# Side-chain choices in a minibinder for a STAS/SEC14 domain protein

The target, a STAS/SEC14 domain-containing protein from Alteromonadaceae: MTNRKELYQLDVIGNVLCVRLCGVWSTPVVKTVFKEVQEAVKEIKHAPWAAYIDMRDWIMPTMEALEHFQMIYDWCALNNQTHEATVFKFAMQERIIRQSSSYDSDFHFYTKTPAHAEKWLLQKGFRFTLPTF

The starting binder, 71 residues long: DYYYLLERLLRLMRRLEERNPDAAELVSQARRAVAELKNQSPRSFSYAIFNILEMLEELEEEEEEEEEEEE

Co-folded model of the target and the binder:
Amino acid sequence: MTNRKELYQLDVIGNVLCVRLCGVWSTPVVKTVFKEVQEAVKEIKHAPWAAYIDMRDWIMPTMEALEHFQMIYDWCALNNQTHEATVFKFAMQERIIRQSSSYDSDFHFYTKTPAHAEKWLLQKGFRFTLPTF
Amino acid sequence: DYYYLLERLLRLMRRLEERNPDAAELVSQARRAVAELKNQSPRSFSYAIFNILEMLEELEEEEEEEEEEEE
Repeated sequence: MTNRKELYQLDVIGNVLCVRLCGVWSTPVVKTVFKEVQEAVKEIKHAPWAAYIDMRDWIMPTMEALEHFQMIYDWCALNNQTHEATVFKFAMQERIIRQSSSYDSDFHFYTKTPAHAEKWLLQKGFRFTLPTF
Repeated sequence: DYYYLLERLLRLMRRLEERNPDAAELVSQARRAVAELKNQSPRSFSYAIFNILEMLEELEEEEEEEEEEEE
């Protein structure tokens, strides 16, 4: 049985939702993460907020699970998420997410370096420091 | 059918485990993913094998490039 901490971790730092993605995400995992995201941002979603996504340990979503990502993106946009910084290690990780996202590149930042994502979010006016999961 | 790709993936994972301590955790997670996904649909399992293989081949290619540059 797979431990949920082995698949993801969530935190909110300042007005930034932080998500670490690990392993392979099945549809039940995506749906569970979505519910936890909605709960995690309750206190910040009344105003603009951002996401920091660390996918360096993420292998992939299943094909079915990938189809559920748009629902999450849509909900977050309707609930005041304006920016997203994503840290990746392999080109395959970035490709999968870019193909599943309709976000404008002016509001999405992709980097291999966590410090660059932190700097970008701070420059955009968010209150943030890197999570220590 | 994905049999050939799976054999390539398993051999690559073993090679990386033996040679690259920085990849050990990723390879461990990949082995676990393969074991967990083998009972899903053939299409979903083939998708997983293909993407994991591509990721690990990218890692191996980067190691080979770094070794050549250091020489």

The site on the target is largely nonpolar, built from Val24, the stretch from Ile59 to Met63, and Phe90 to Met92, with charged Arg95 alongside. The binder meets it with its second and third helices. All structures and binding effects here are computed, and none is measured.

Each mutant makes replacements in the incumbent, the best binder design so far, and these carry forward only if the mutant takes its place.

## Mutant 1

Q: In helix 3, Arg43 touches target Met63, while Glu58 rests against target Phe90 and Ala91 and hydrogen-bonds to the latter's backbone. How do Arg43 to Ala and Glu58 to Asp together change affinity?

A: They are predicted to lower it sharply, so the incumbent stays. No reliable bound arrangement emerges. The shorter Asp may fail to reach the backbone, but the two effects cannot be separated.

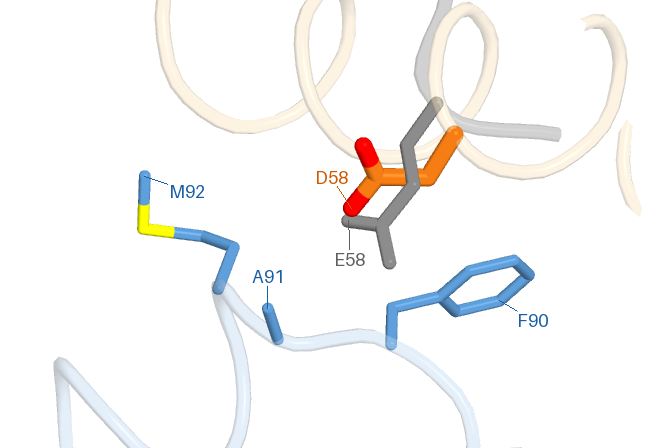
Glu58 to Asp, with the old side chain gray, the new one orange, and target Phe90, Ala91 and Met92 blue. Throughout, dashed lines are the polar contacts of just the one model drawn; some don't hold up in repeat predictions, and the text doesn't count them.

## Mutant 2

Q: Arg43 lies against target Met63, while nearby Phe45 has no steady target contact. Sort Arg43 to Glu with Phe45 to Ala into one of three bins: stronger binder, weaker binder, or no change.

A: Weaker binder, by prediction, and the pair is dropped. Its placement on the target is uncertain. Phe45 might support the binder's own fold, though this pair alone cannot show that.

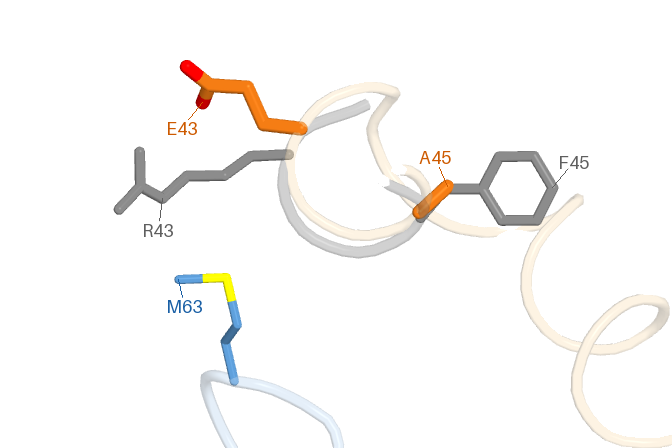
Arg43 to Glu and Phe45 to Ala, overlaid on the earlier design's pose, with target Met63.

## Mutant 3

Q: Tyr47, in helix 3, contacts target Met60, Thr62 and Met63. How would you describe the impact of Tyr47 to Trp on binding?

A: Strongly positive, as modelled, and this mutant becomes the incumbent. Trp47 meets target Met60, Pro61, Met63, Leu66 and Ile96, so its larger ring probably fills this nonpolar patch better. Binder Asn51 also gains contact with target Met60, and binder Glu58 forms a salt bridge with target Lys112.

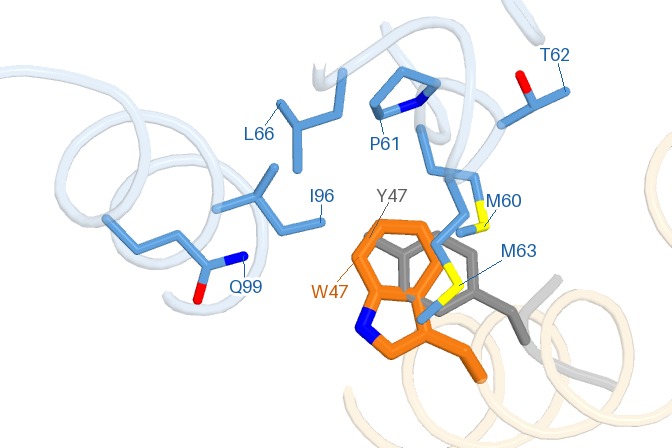
Tyr47 to Trp among target Met60, Pro61, Thr62, Met63, Leu66 and Ile96.

## Mutant 4

Q: Leu26, in helix 2, leans on target Phe90. Can I order Leu26 to Ile without worrying about losing binding?

A: Binding is predicted to hold steady, and the incumbent stays. Ile26 still touches Phe90, which seems to accept either of these equally sized nonpolar side chains.

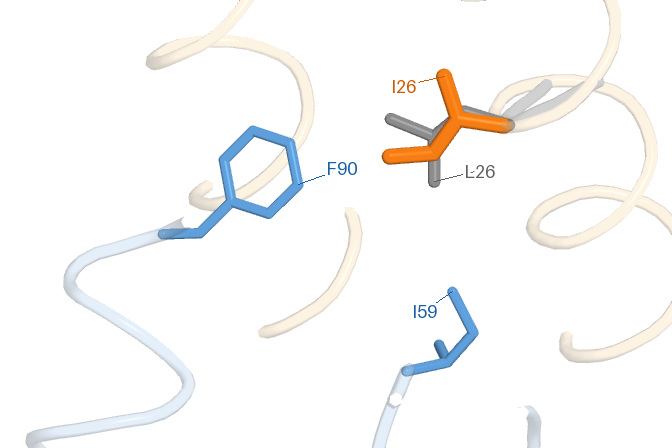
Leu26 to Ile beside target Ile59 and Phe90.

## Mutant 5

Q: Ser28, in helix 2, makes no lasting contact with the target. Predict the consequence of Ser28 to Ala for target engagement.

A: Essentially no change is expected, and Ser28 remains. Ala28 also finds no steady partner, which probably explains why the lost hydroxyl matters little.

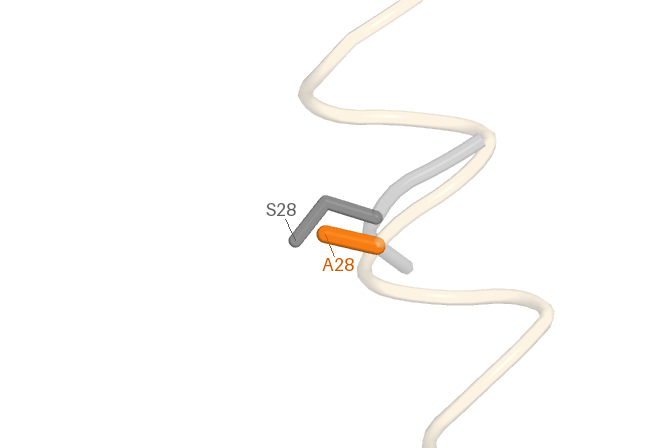
Ser28 to Ala, with no target residue near enough to draw.

## Mutant 6

Q: Leu37 in helix 2 touches target Val24, and Ile52 in helix 3 touches target Met60. How do Leu37 to Asn and Ile52 to Leu change affinity?

A: They are predicted to raise it, and both enter the incumbent. Asn37 hydrogen-bonds to the target backbone at Pro61 and Met63 and contacts Thr62, while Leu52 stays on Met60. Binder Arg32 and Ala33 gain contact with target Val24, and Ala33 with Met60 too. An amide pairing with backbone groups is a plausible cause, but neither replacement is tested alone.

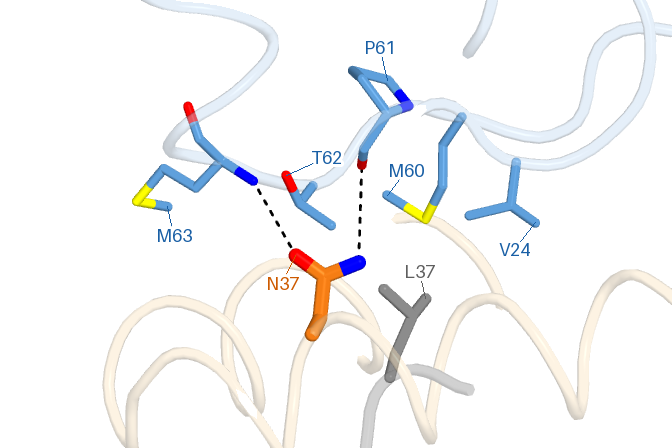
Leu37 to Asn near target Val24, Pro61, Thr62 and Met63.

## Mutant 7

Q: In helix 2, Leu26 contacts target Phe90, and Ala33 sits against target Val24 and Met60. Which bin fits Leu26 to Met with Ala33 to Tyr: stronger binder, weaker binder, or no change?

A: Weaker binder, as computed, so neither is kept. Met26 adds target Ile59, Tyr33 adds target Thr62, and binder Asn51 reaches target Ile96. However, binder Asn37 loses its Pro61 bond and Thr62 contact, and binder Arg32 leaves Val24. The bulky Tyr may displace its neighbors, though Met26 could share the blame.

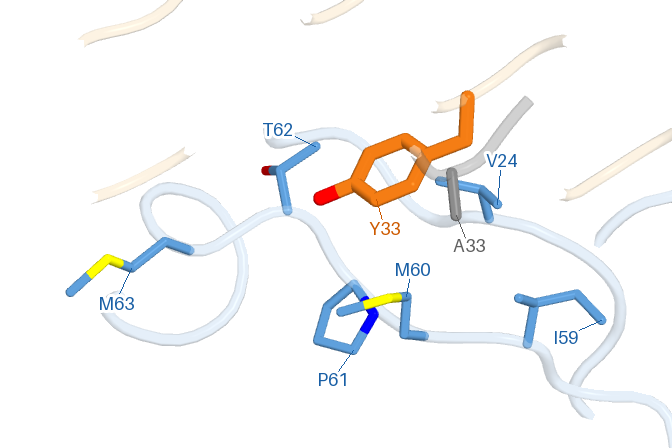
Ala33 to Tyr near target Val24, Met60, Pro61 and Thr62.

## Mutant 8

Q: Arg43 still rests on target Met63. How would you describe the impact of Arg43 to Glu alone?

A: Negligible, by prediction, and Arg43 stays. Glu43 keeps the contact, which probably depends on the side chain's carbons more than its charge. This points toward Phe45 to Ala as the trouble in mutant 2, although the incumbent has since changed.

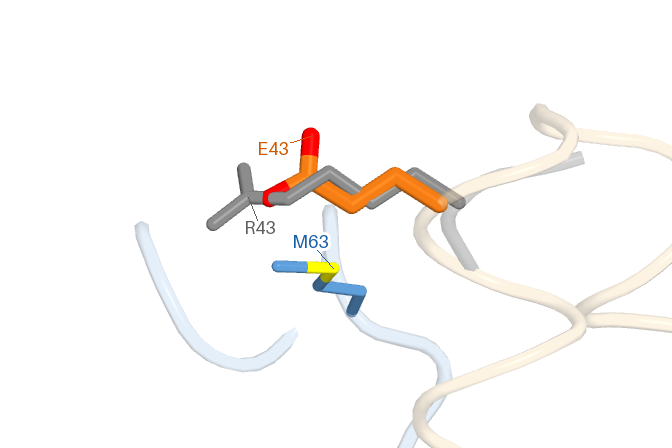
Arg43 to Glu beside target Met63.

## Mutant 9

Q: Gln40, in helix 2, hydrogen-bonds to target Thr62 and Glu64 and to the backbone of Met63 and Glu64, and also lies against Glu64. Can I order Gln40 to Glu without losing binding?

A: Binding is predicted to improve, and Glu40 joins the incumbent. It touches target Thr62 and Glu64, keeping the bonds to Thr62 and the Glu64 backbone. Yet it brings negative charge close to Glu64, and binder Asn37 loses its bond to target Pro61. The contacts do not explain this gain.

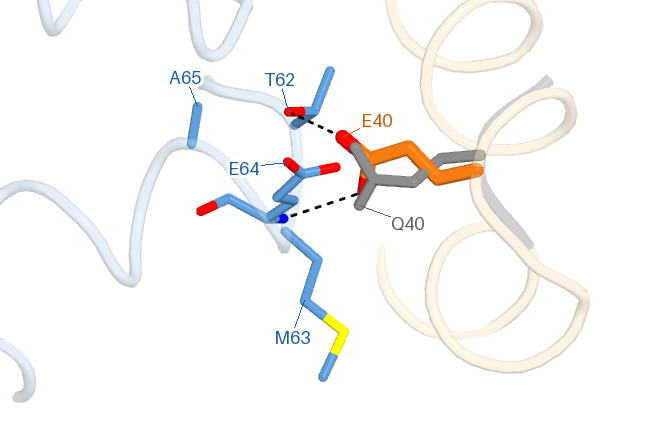
Gln40 to Glu beside target Thr62, Met63, Glu64 and Ala65.

## Mutant 10

Q: Ser44, in helix 3, sits against target Met63. Predict the consequence of Ser44 to Gln for target engagement.

A: Much weaker engagement is expected, so the incumbent stands. Gln44 keeps Met63 and bonds to its backbone, but binder Arg32 and Ala33 lose target Val24, and binder Asn37 loses target Thr62. The longer side chain may lever helix 2 away.

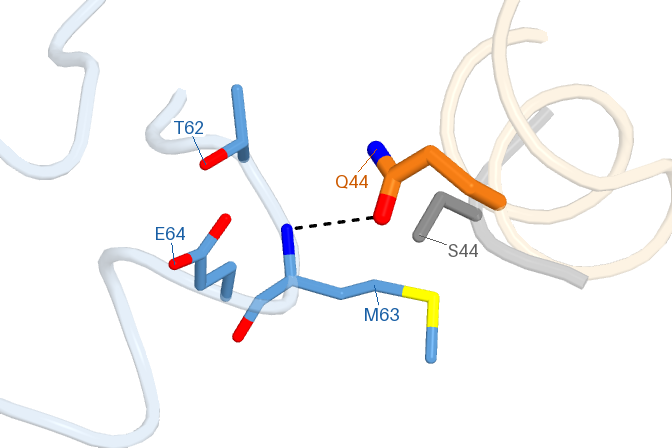
Ser44 to Gln beside target Thr62, Met63 and Glu64.

## Mutant 11

Q: In helix 2, Leu26 contacts target Phe90, while Glu36 only grazes target Val24, Ser26 and Thr62. How do Leu26 to Glu and Glu36 to Asn change affinity?

A: They lower predicted affinity and are discarded. Glu26 trades Phe90 for a salt bridge with target Lys89, Asn36 just brushes Val24 and Thr62, and binder Arg32 loses Val24. The charge pair may not repay the lost nonpolar contact, though either replacement could be responsible.

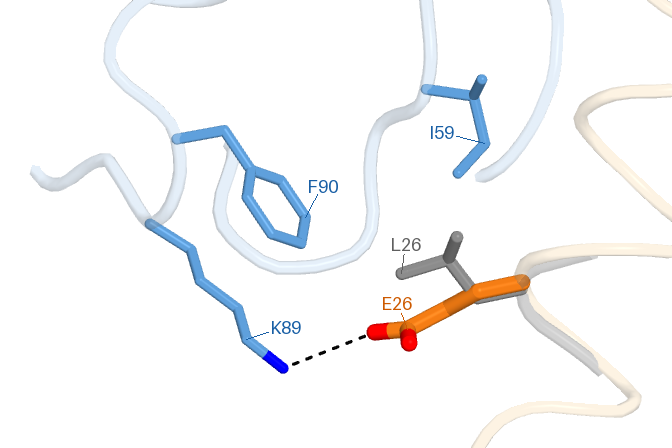
Leu26 to Glu near target Ile59, Lys89 and Phe90.

## Mutant 12

Q: Binder Leu59, in helix 3, touches target Phe90. Does Leu59 to Tyr belong under stronger binder, weaker binder, or no change?

A: No appreciable change is predicted, and Leu59 remains. Tyr59 also meets Phe90, where an aromatic partner apparently offers no advantage.

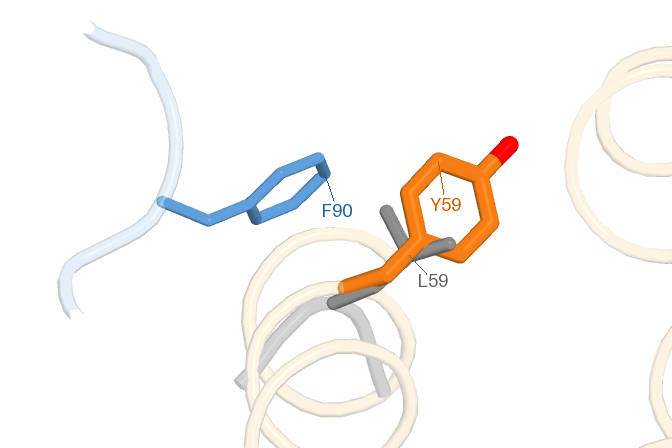
Leu59 to Tyr beside target Phe90.

## Mutant 13

Q: Ser44 contacts target Met63. How would you describe the impact of Ser44 to Tyr on binding?

A: Strongly negative, as modelled, and it is not kept. Tyr44 holds Met63 and hydrogen-bonds to target Glu67. Meanwhile, binder Arg32 loses target Val24, and binder Asn37 and Glu40 lose their bonds to target Met63 and Thr62, respectively. As with Gln, bulk here seems to unsettle helix 2.

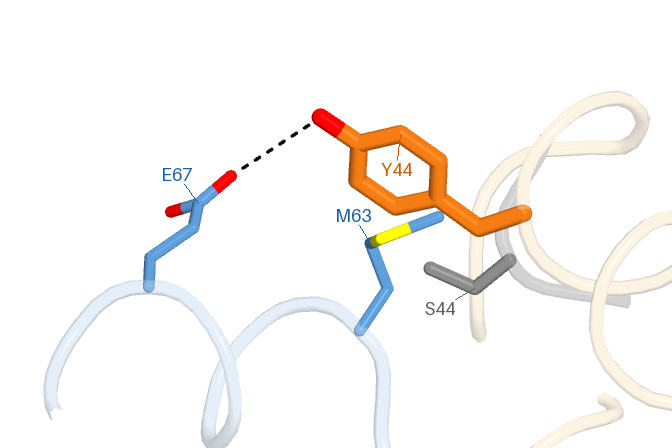
Ser44 to Tyr near target Met63 and Glu67.

## Mutant 14

Q: In helix 3, Ala48 touches target Met60, Asn51 touches target Met60 and Met92 and hydrogen-bonds to Arg95, and Leu59 meets target Phe90. Can I order Ala48 to Trp, Asn51 to Asp and Leu59 to Ile together without losing binding?

A: No, predicted binding drops steeply, and the incumbent stays. The mutant cannot be placed reliably, so its contacts are unknown. Trp may be too large for the space beside Met60, but no single cause is isolated.

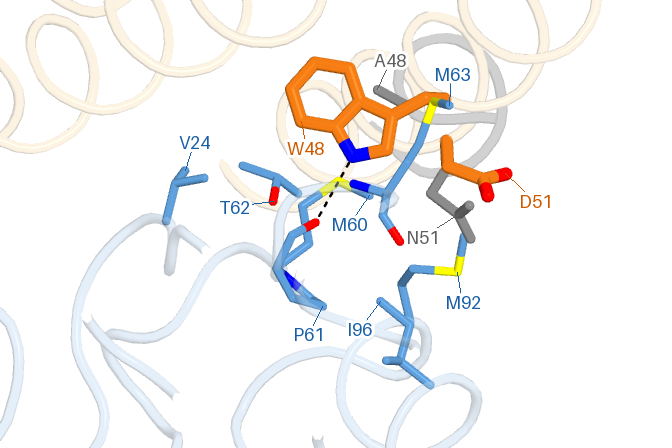
Asn51 to Asp and Ala48 to Trp near target Val24, Met60, Met92 and Ile96.

## Mutant 15

Q: Further along helix 3, Glu54 touches target Met92 and forms a salt bridge with Arg95. Met55 nestles among target Ile59, Phe90 and Met92, and Glu58 engages target Phe90, Lys112 and the Ala91 backbone. Predict the consequence of Glu54 to Ser, Met55 to Lys and Glu58 to Leu for engagement.

A: Far weaker engagement is predicted, and all three are dropped. No trustworthy complex emerges. Removing two salt bridges while putting a charge into a nonpolar patch is a likely explanation, with each share unknown.

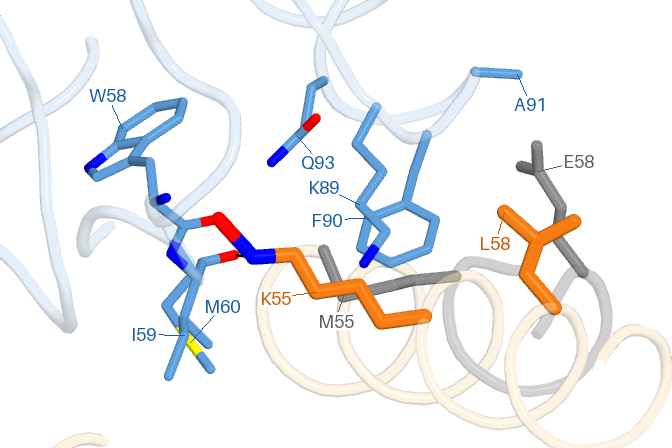
Met55 to Lys and Glu58 to Leu near target Ile59, Lys89, Phe90 and Ala91.

## Mutant 16

Q: Leu26 contacts target Phe90, Glu36 skims target Val24, Ser26 and Thr62, and Ser44 touches target Met63. How do Leu26 to Ile, Glu36 to Met and Ser44 to Ala change affinity?

A: They raise predicted affinity, making this mutant the incumbent. Met36 settles against all three residues that Glu skims, while Ile26 and Ala44 keep their partners. Ile26 alone is neutral in mutant 4, so the gain may come from Met36's closer fit, from a small nonpolar Ala against Met63, or from both.

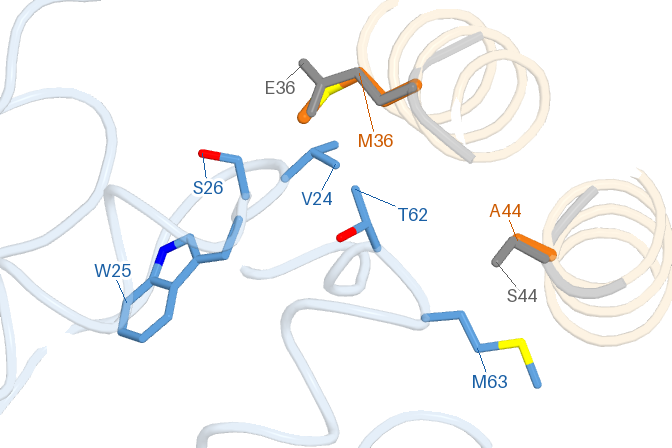
Glu36 to Met and Ser44 to Ala near target Val24, Ser26, Thr62 and Met63.

## Mutant 17

Q: In helix 2, Asp22 has no steady target partner, while Arg32 hydrogen-bonds to target Thr2 and touches Val24. Sort Asp22 to Glu with Arg32 to Glu: stronger binder, weaker binder, or no change?

A: Little or no change, as computed, and the incumbent stays. Glu22 forms a salt bridge with target Lys89, while Glu32 loses Thr2 and scarcely reaches Val24. The gain and loss may cancel, or both may be minor.

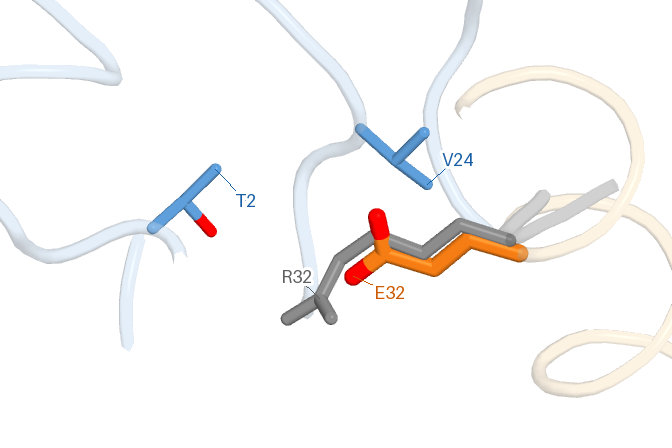
Arg32 to Glu near target Thr2 and Val24.

## What this target wants from a binder

The best design, predicted to bind far better than the start: DYYYLLERLLRLMRRLEERNPDAAEIVSQARRAVAMNKNESPRAFSWAIFNLLEMLEELEEEEEEEEEEEE

Its replacements are Leu26 to Ile, Glu36 to Met, Leu37 to Asn, Gln40 to Glu, Ser44 to Ala, Tyr47 to Trp and Ile52 to Leu.

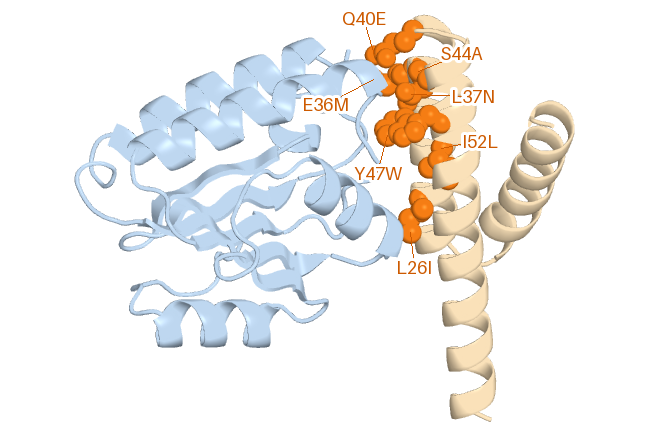
The final complex, with the target pale blue, the binder pale orange, and side chains that differ from the start as orange spheres.

The predictions favor broad nonpolar contact, led by a large aromatic at binder position 47, where Trp covers target Met60 to Met63, Leu66 and Ile96. Nonpolar side chains at binder positions 26, 55 and 59 surround target Phe90, with some freedom of shape at 26 and 59. Binder Met36 against target Val24 and binder Leu52 against target Met60 extend this surface, though each is favored only in combination.

The favored polar contacts run from binder Asn37 and Glu40 to target Thr62 through Glu64, from binder Asn51 and Glu54 to target Arg95, and from binder Glu58 to target Ala91 and Lys112.

The predictions argue most clearly against bulk at binder position 44, where a new hydrogen bond comes with losses elsewhere. Less certainly, since those replacements come in groups, they favor keeping positions 33 and 48 small, retaining Phe45, Glu54 and Glu58, and avoiding charge at positions 26 and 55.